The binder covers a mixed surface on a CpXC domain-containing protein from Desulfosarcina. On one side lie the target's methionine-rich N-terminus and neighbouring strands and loops; on the other, helices present aromatic and methionine side chains bordered by basic residues.

Target sequence: MTMIETETIACPACKKKQSVDVYQTINAMENPELVQKLMAGEISVLNCTDCGHVATIHTPLLFNDHRMDLKIQFYPEHLLVENPEYVGNDYLEMLKRMEKFRHDYSLFMPDLNKPRNLLVVFSLDEMRNQIKFRTQLFEMANSETND

Starting design, a 90-residue minibinder: MSKYYQPLKPEDSKKIRDLLKELKKLVKKGIITAEEIMEKIRKRLGKIIKGHDLLNEFFSNFENFIKENPGEISAKEALEQIIYFLDFYF

Structure prediction before any mutation:
Amino acid sequence: MTMIETETIACPACKKKQSVDVYQTINAMENPELVQKLMAGEISVLNCTDCGHVATIHTPLLFNDHRMDLKIQFYPEHLLVENPEYVGNDYLEMLKRMEKFRHDYSLFMPDLNKPRNLLVVFSLDEMRNQIKFRTQLFEMANSETND
Amino acid sequence: MSKYYQPLKPEDSKKIRDLLKELKKLVKKGIITAEEIMEKIRKRLGKIIKGHDLLNEFFSNFENFIKENPGEISAKEALEQIIYFLDFYF
Repeated sequence: MTMIETETIACPACKKKQSVDVYQTINAMENPELVQKLMAGEISVLNCTDCGHVATIHTPLLFNDHRMDLKIQFYPEHLLVENPEYVGNDYLEMLKRMEKFRHDYSLFMPDLNKPRNLLVVFSLDEMRNQIKFRTQLFEMANSETND
Repeated sequence: MSKYYQPLKPEDSKKIRDLLKELKKLVKKGIITAEEIMEKIRKRLGKIIKGHDLLNEFFSNFENFIKENPGEISAKEALEQIIYFLDFYF
């Protein structure tokens, strides 16, 4: 499901702190309007009330589309450069949770324990390109079955 | 479209997010157990969970796992598994 937290962030231009809504997860079927905002570059945006500066807040983001069985984890490139150990550890912890969940769930609900493909990207442009490409492939495949 | 996906009503999604935010604070303070997390979920989300087959199966099984294995899962681990389930299956 879509996950959002309010963060206190200093404006990069004027250093004034303000509250910004930051997404951790976007569910494309719950919130198709957020997919449009993501494609338009309007997700997790600081609009400074003091100086009018506009900046995108680059934090890890999971995109999930159940219709296409598409899951994309974004890690911002600056975190990969500045702290590659942090990104590697966060990804490894996510993989550990996936395996623990598969193990615990296979005891009770074996049909839910199927492997899921997770795509990893390091820019929001890569995320947008993957969404666009995978959507086009999905629509082409379903159009061919309606002949 | 996934034949197992059952969308949540916006009001139900909001109730779940609000409780998760409260639980995150309690876990960070170290003042809640995994058992107490499941009790809060049952009391506040029970109607929502009962209305969704996948939610009902997950939370019933997870609550039983916690009851049958006391002290084997921390509050932090329990909340992380719940968030993982919601992120990947809803």

All structures and binding outcomes here are computer predictions, with designs judged by how a model scores the interface rather than by experiment.

Initially, the binder's first helix rests against target Met1 and Met3, and its third helix meets target Tyr105, Phe108, Met109 and Leu112. Its fourth helix and C-terminus reach both regions. Each round alters the baseline, the best design so far, and replacements carry forward only when they improve on it.

## Round 1: R17Y

With R17Y, in the first helix, predicted affinity decreases sharply. Binder Arg17 lies against target Met1, hydrogen-bonds to the backbone of target Thr2 and forms a salt bridge with target Glu30. Tyrosine cannot supply that charge pairing, a plausible cause, although the variant cannot be placed reliably enough to read its contacts.

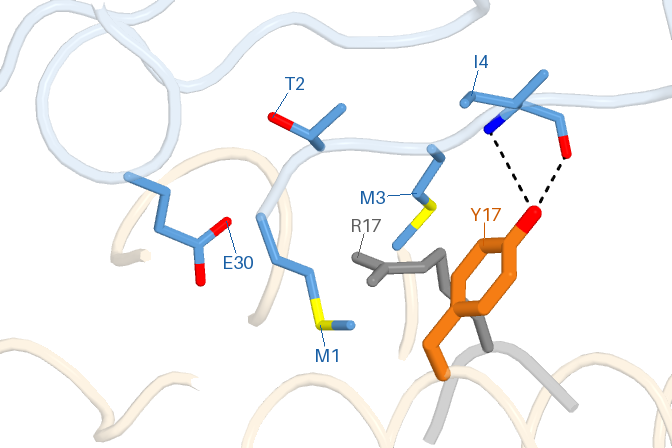
R17Y, with the old side chain in gray, the new one in orange, and target residues including Met1, Thr2 and Glu30 in blue. Only one of the repeated predictions is pictured each time, with dashes for its possible hydrogen bonds; the text goes by what most predictions agree on, which may be fewer bonds.

## Round 2: S13A+F58M

S13A+F58M comes out behind in the prediction. In the first helix, Ala13 loses serine's faint contact with target Glu30. In the third, Met58 leans on target Met109, whereas phenylalanine met target Tyr105. The binder shifts, and its Leu86 loses contact with target Met1. Neither replacement can be blamed alone.

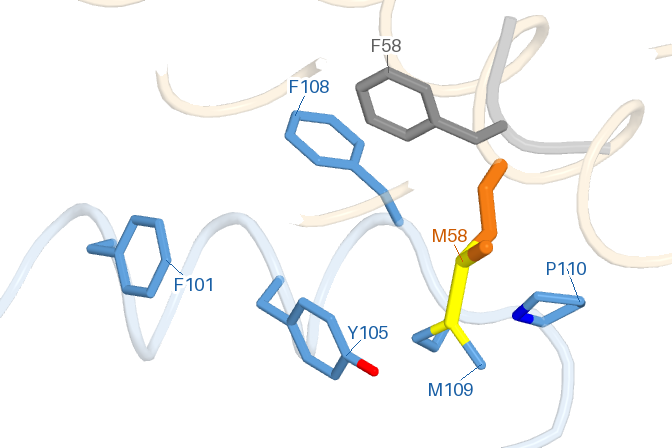
F58M beside target Phe101, Tyr105, Phe108 and Met109.

## Round 3: Y89D

Y89D, in the fourth helix, is predicted to stabilize the complex and enters the baseline. Tyrosine lay against target Phe101 and Arg116 and hydrogen-bonded to the backbone of target Leu112. Aspartate instead forms a salt bridge with Arg116, and both touches and hydrogen-bonds to target Tyr105. A compact carboxylate apparently suits these partners better than a ring does.

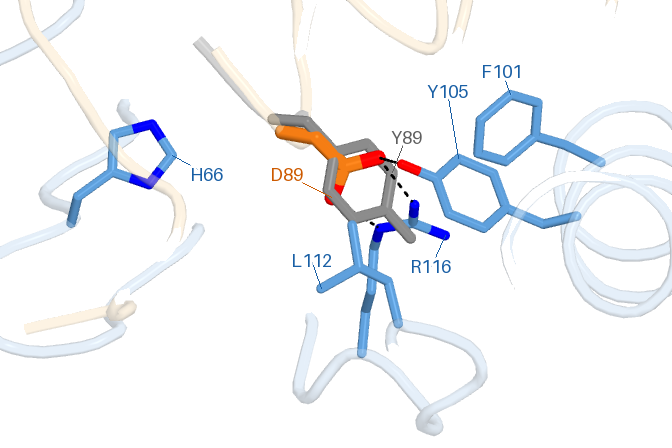
Y89D among target Phe101, Tyr105, Leu112 and Arg116.

## Round 4: F65N

The design with F65N is expected to be a stronger binder and becomes the baseline. Phe65, in the third helix, rested on target Phe108, while the smaller, polar asparagine makes no lasting contact with the target. The contacts do not explain this gain.

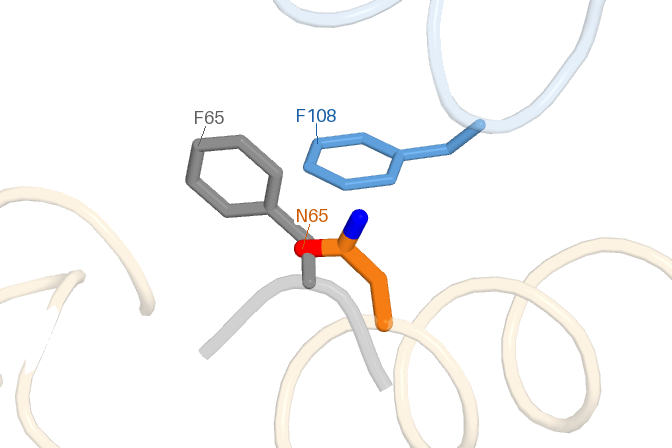
F65N with target Phe108.

## Round 5: Y5W

Y5W leaves predicted affinity about unchanged. In the binder's N-terminal loop, Tyr5 hydrogen-bonds to target Asn27 and lies against target Met29 and His66. Tryptophan touches all of these and target Glu30 but loses the hydrogen bond, so the broader packing may merely offset that loss. Tyrosine stays.

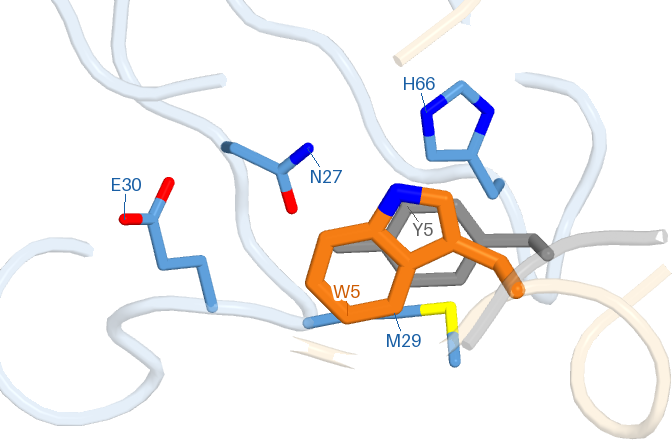
Y5W beside target Asn27, Met29, Glu30 and His66.

## Round 6: R17P

R17P is predicted to destabilize the complex severely. Proline still touches target Met1, but the hydrogen bond to target Thr2 and the salt bridge to target Glu30 disappear. Lacking a backbone amide hydrogen, it may also disturb the first helix. Together with the tyrosine result, this suggests that arginine's polar contacts matter.

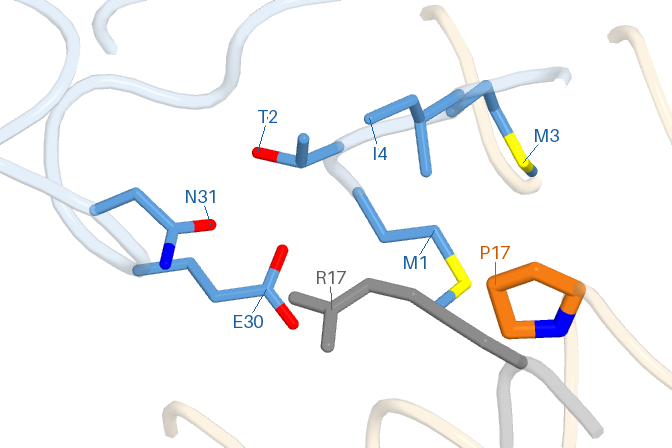
R17P near target Met1, Thr2 and Glu30.

## Round 7: D87Q

D87Q comes out level in the prediction and is not retained. Like aspartate at this fourth-helix position, glutamine hydrogen-bonds to target Thr25 and, through its backbone, to target Asn64. It adds packing against target Met3 and Thr25, while binder Leu20 loses contact with Met3. Hydrogen bonding may count for more than charge here.

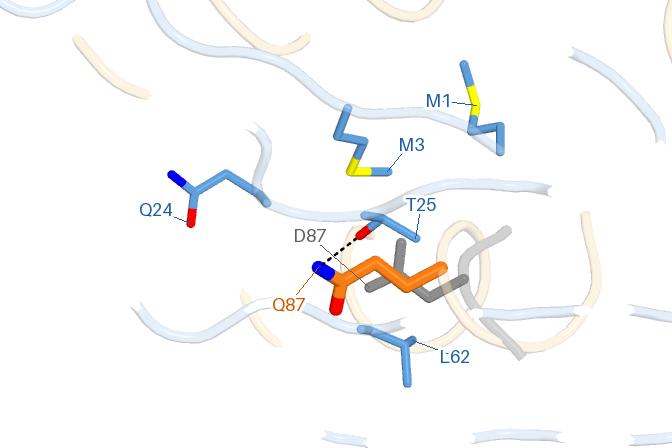
D87Q with target Met3, Thr25 and Leu62.

## Round 8: F58E

The F58E design is far inferior by the score. The ring that rested on target Tyr105 gives way to a glutamate that only grazes target Arg116. The binder moves, and its Glu57 leaves target Met109. A charged group is probably costly to place against this largely nonpolar patch.

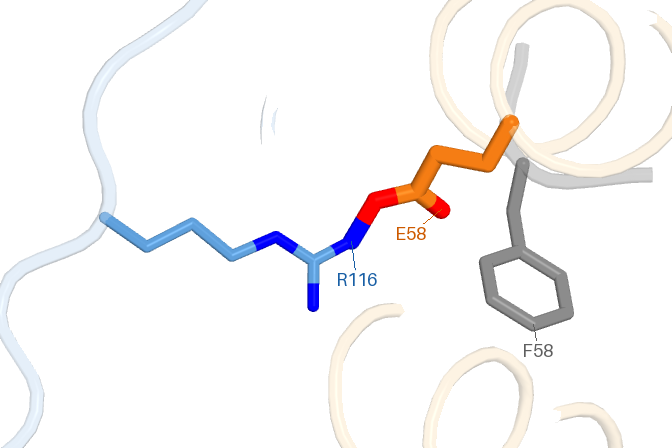
F58E near target Arg116, with the old binder superimposed on the new pose.

## Round 9: F58L

With F58L, predicted affinity holds roughly steady, and the baseline keeps phenylalanine. Leucine preserves the contact with target Tyr105 and also reaches target Met109. An aromatic ring therefore seems dispensable if a nonpolar side chain maintains this packing.

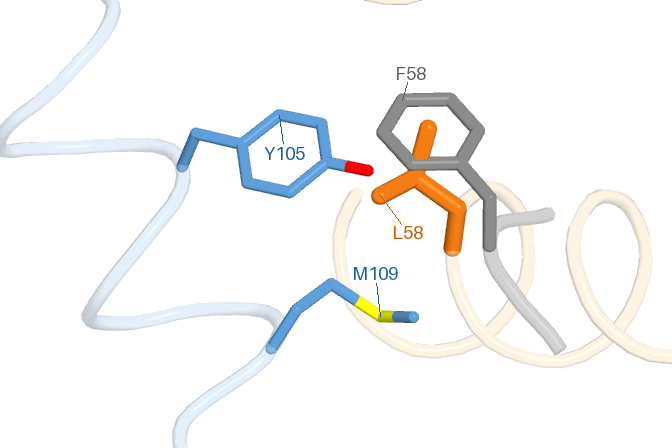
F58L beside target Tyr105 and Met109.

## Round 10: E77Y+F85I

E77Y+F85I is expected to give a much weaker binder. Both positions lie in the fourth helix. Glu77 formed a salt bridge with target Lys100, whereas tyrosine finds no steady partner. Phe85 met target Tyr105, whereas isoleucine meets target Met109 in a shifted complex. The lost charge pair, the lost ring or both could be responsible.

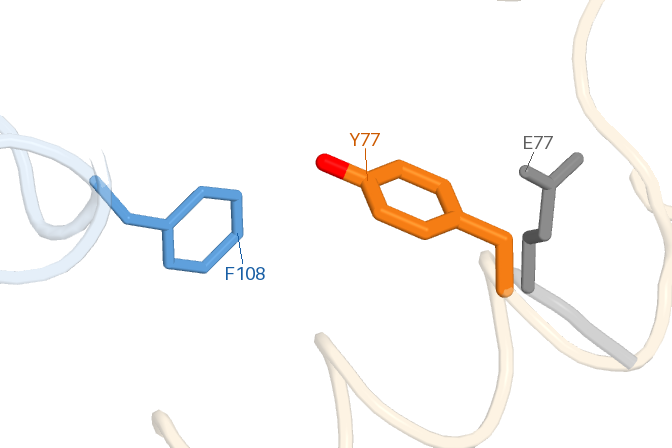
E77Y with target Phe108, the old binder overlaid on the new pose.

## Round 11: E80Q

Predicted affinity decreases with E80Q. At this fourth-helix position, glutamate and glutamine alike only brush target Arg97. The replacement removes a charge, but the contacts offer no clear explanation for the decline.

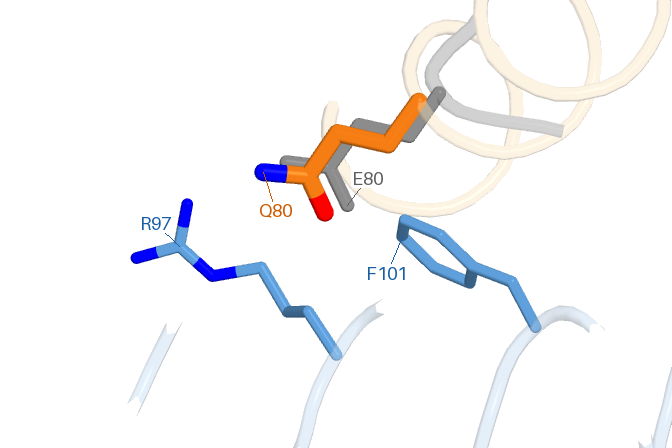
E80Q near target Arg97 and Phe101.

## Round 12: D89F

D89F falls behind the baseline in the prediction. Phenylalanine nestles against target Phe101, Tyr105, Met109 and Leu112, but the binder shifts and gives up the salt bridge to target Arg116 and the hydrogen bond to Tyr105. Aspartate now outranks both aromatic residues, suggesting that its polar interactions outweigh extra nonpolar packing.

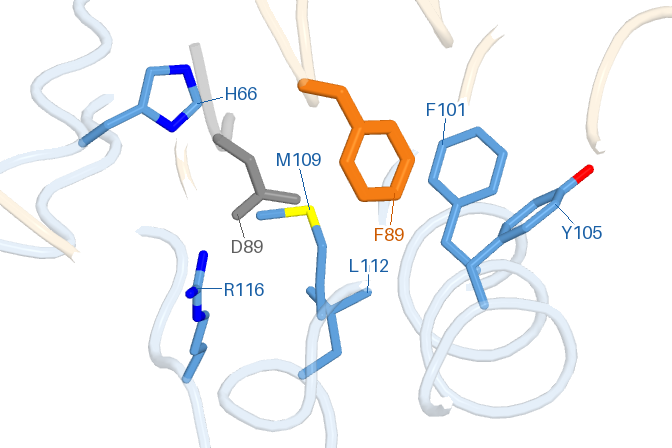
D89F among target Phe101, Tyr105, Met109, Leu112 and Arg116.

## Round 13: L20E

L20E is predicted to destabilize the complex greatly. Glutamate, like leucine, reaches target Met3 from the first helix, but binder Leu86 loses its own contact with that methionine. A carboxylate probably fits poorly in this hydrophobic cluster, where it must shed water without a compensating charge.

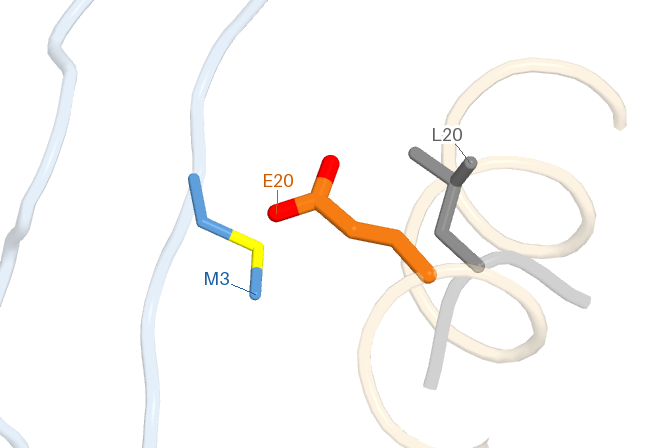
L20E beside target Met3.

## Round 14: F58W

F58W is about equal to the baseline by the score and is not carried forward. Tryptophan rests on target Tyr105 as phenylalanine does, although binder Phe85 loses contact with that tyrosine. The position appears to tolerate a larger ring without profiting from it.

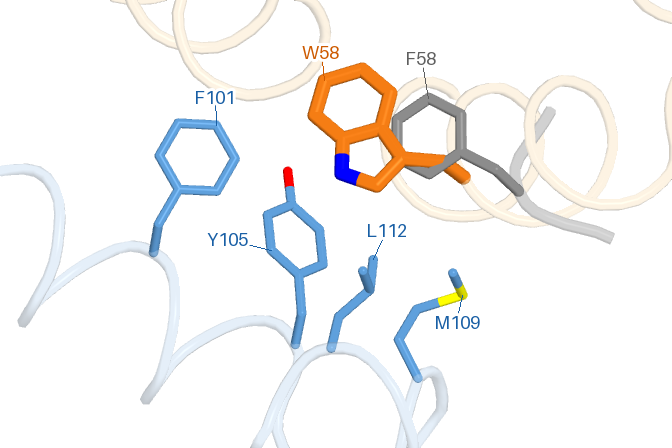
F58W with target Phe101, Tyr105, Met109 and Leu112.

## Round 15: Y84F+F90V

Predicted affinity increases with Y84F+F90V, and both replacements join the baseline. In the fourth helix, Tyr84 touched target Phe101; phenylalanine, lacking the hydroxyl, also reaches target Arg97 and Met98. At the binder's C-terminus, Val90 keeps the backbone hydrogen bond to target Asn27 but loses phenylalanine's contacts with target Met1 and His66. Elsewhere, binder Leu8 meets target Met1, and binder Glu77 pairs with target Arg97. Closer seating against the target helix may contribute, but the effects of the replacements cannot be separated.

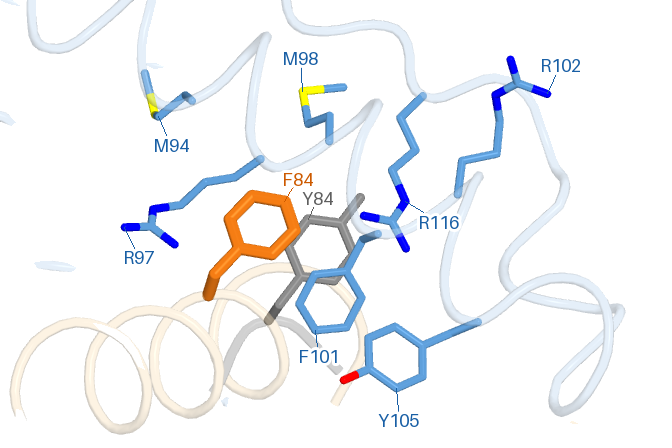
Y84F among target Met94, Arg97, Met98 and Phe101.

## Round 16: F84A

The F84A design is expected to be a weaker binder. Alanine retains contact with target Phe101 but not with target Arg97 or Met98, and binder Glu77 and Glu80 lose their salt bridges to Arg97. The ring probably both fills space and helps position the fourth helix.

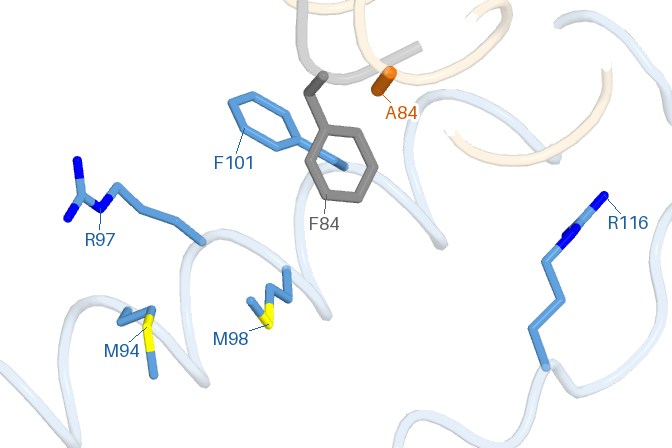
F84A beside target Arg97, Met98 and Phe101.

## Round 17: E80K

E80K makes little difference to predicted affinity, so glutamate remains. Binder Glu80 now forms a salt bridge with target Arg97, which lysine merely skims. The contacts do not explain why charge reversal is tolerated when glutamine fell behind, although the baselines differ.

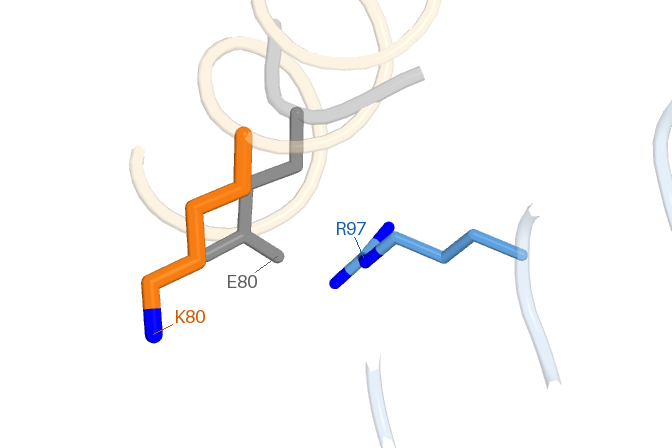
E80K near target Arg97.

## The resulting design

The best design carries F65N+Y84F+Y89D+F90V and is expected to be a much stronger binder than the starting design.

Final sequence: MSKYYQPLKPEDSKKIRDLLKELKKLVKKGIITAEEIMEKIRKRLGKIIKGHDLLNEFFSNFENNIKENPGEISAKEALEQIIFFLDFDV

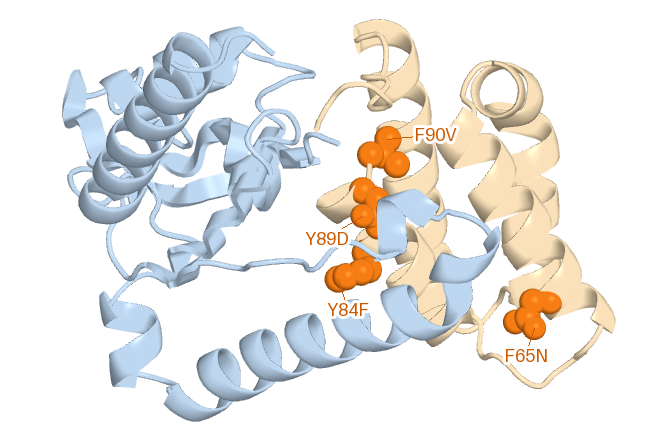
The final complex, with the target in pale blue, the binder in pale orange and side chains that differ from the start as orange spheres.

Near the target's N-terminus, the predictions favor arginine at binder position 17, linking target Thr2 and Glu30, and a hydrophobic residue at position 20 against target Met3. Along the target's helices, they favor phenylalanine, leucine or tryptophan at binder position 58 against target Tyr105, phenylalanine over alanine at position 84 against target Arg97, Met98 and Phe101, and aspartate at position 89 beside target Arg116.

Asparagine is preferred at binder position 65 for unclear reasons, and Val90 is supported only alongside Phe84. Binder positions 5 and 87 tolerate tryptophan and glutamine, respectively, while position 80 follows no simple charge rule. The predictions argue against tyrosine or proline at binder position 17, glutamate at 20 or 58, an aromatic ring at 89, and the combination E77Y+F85I.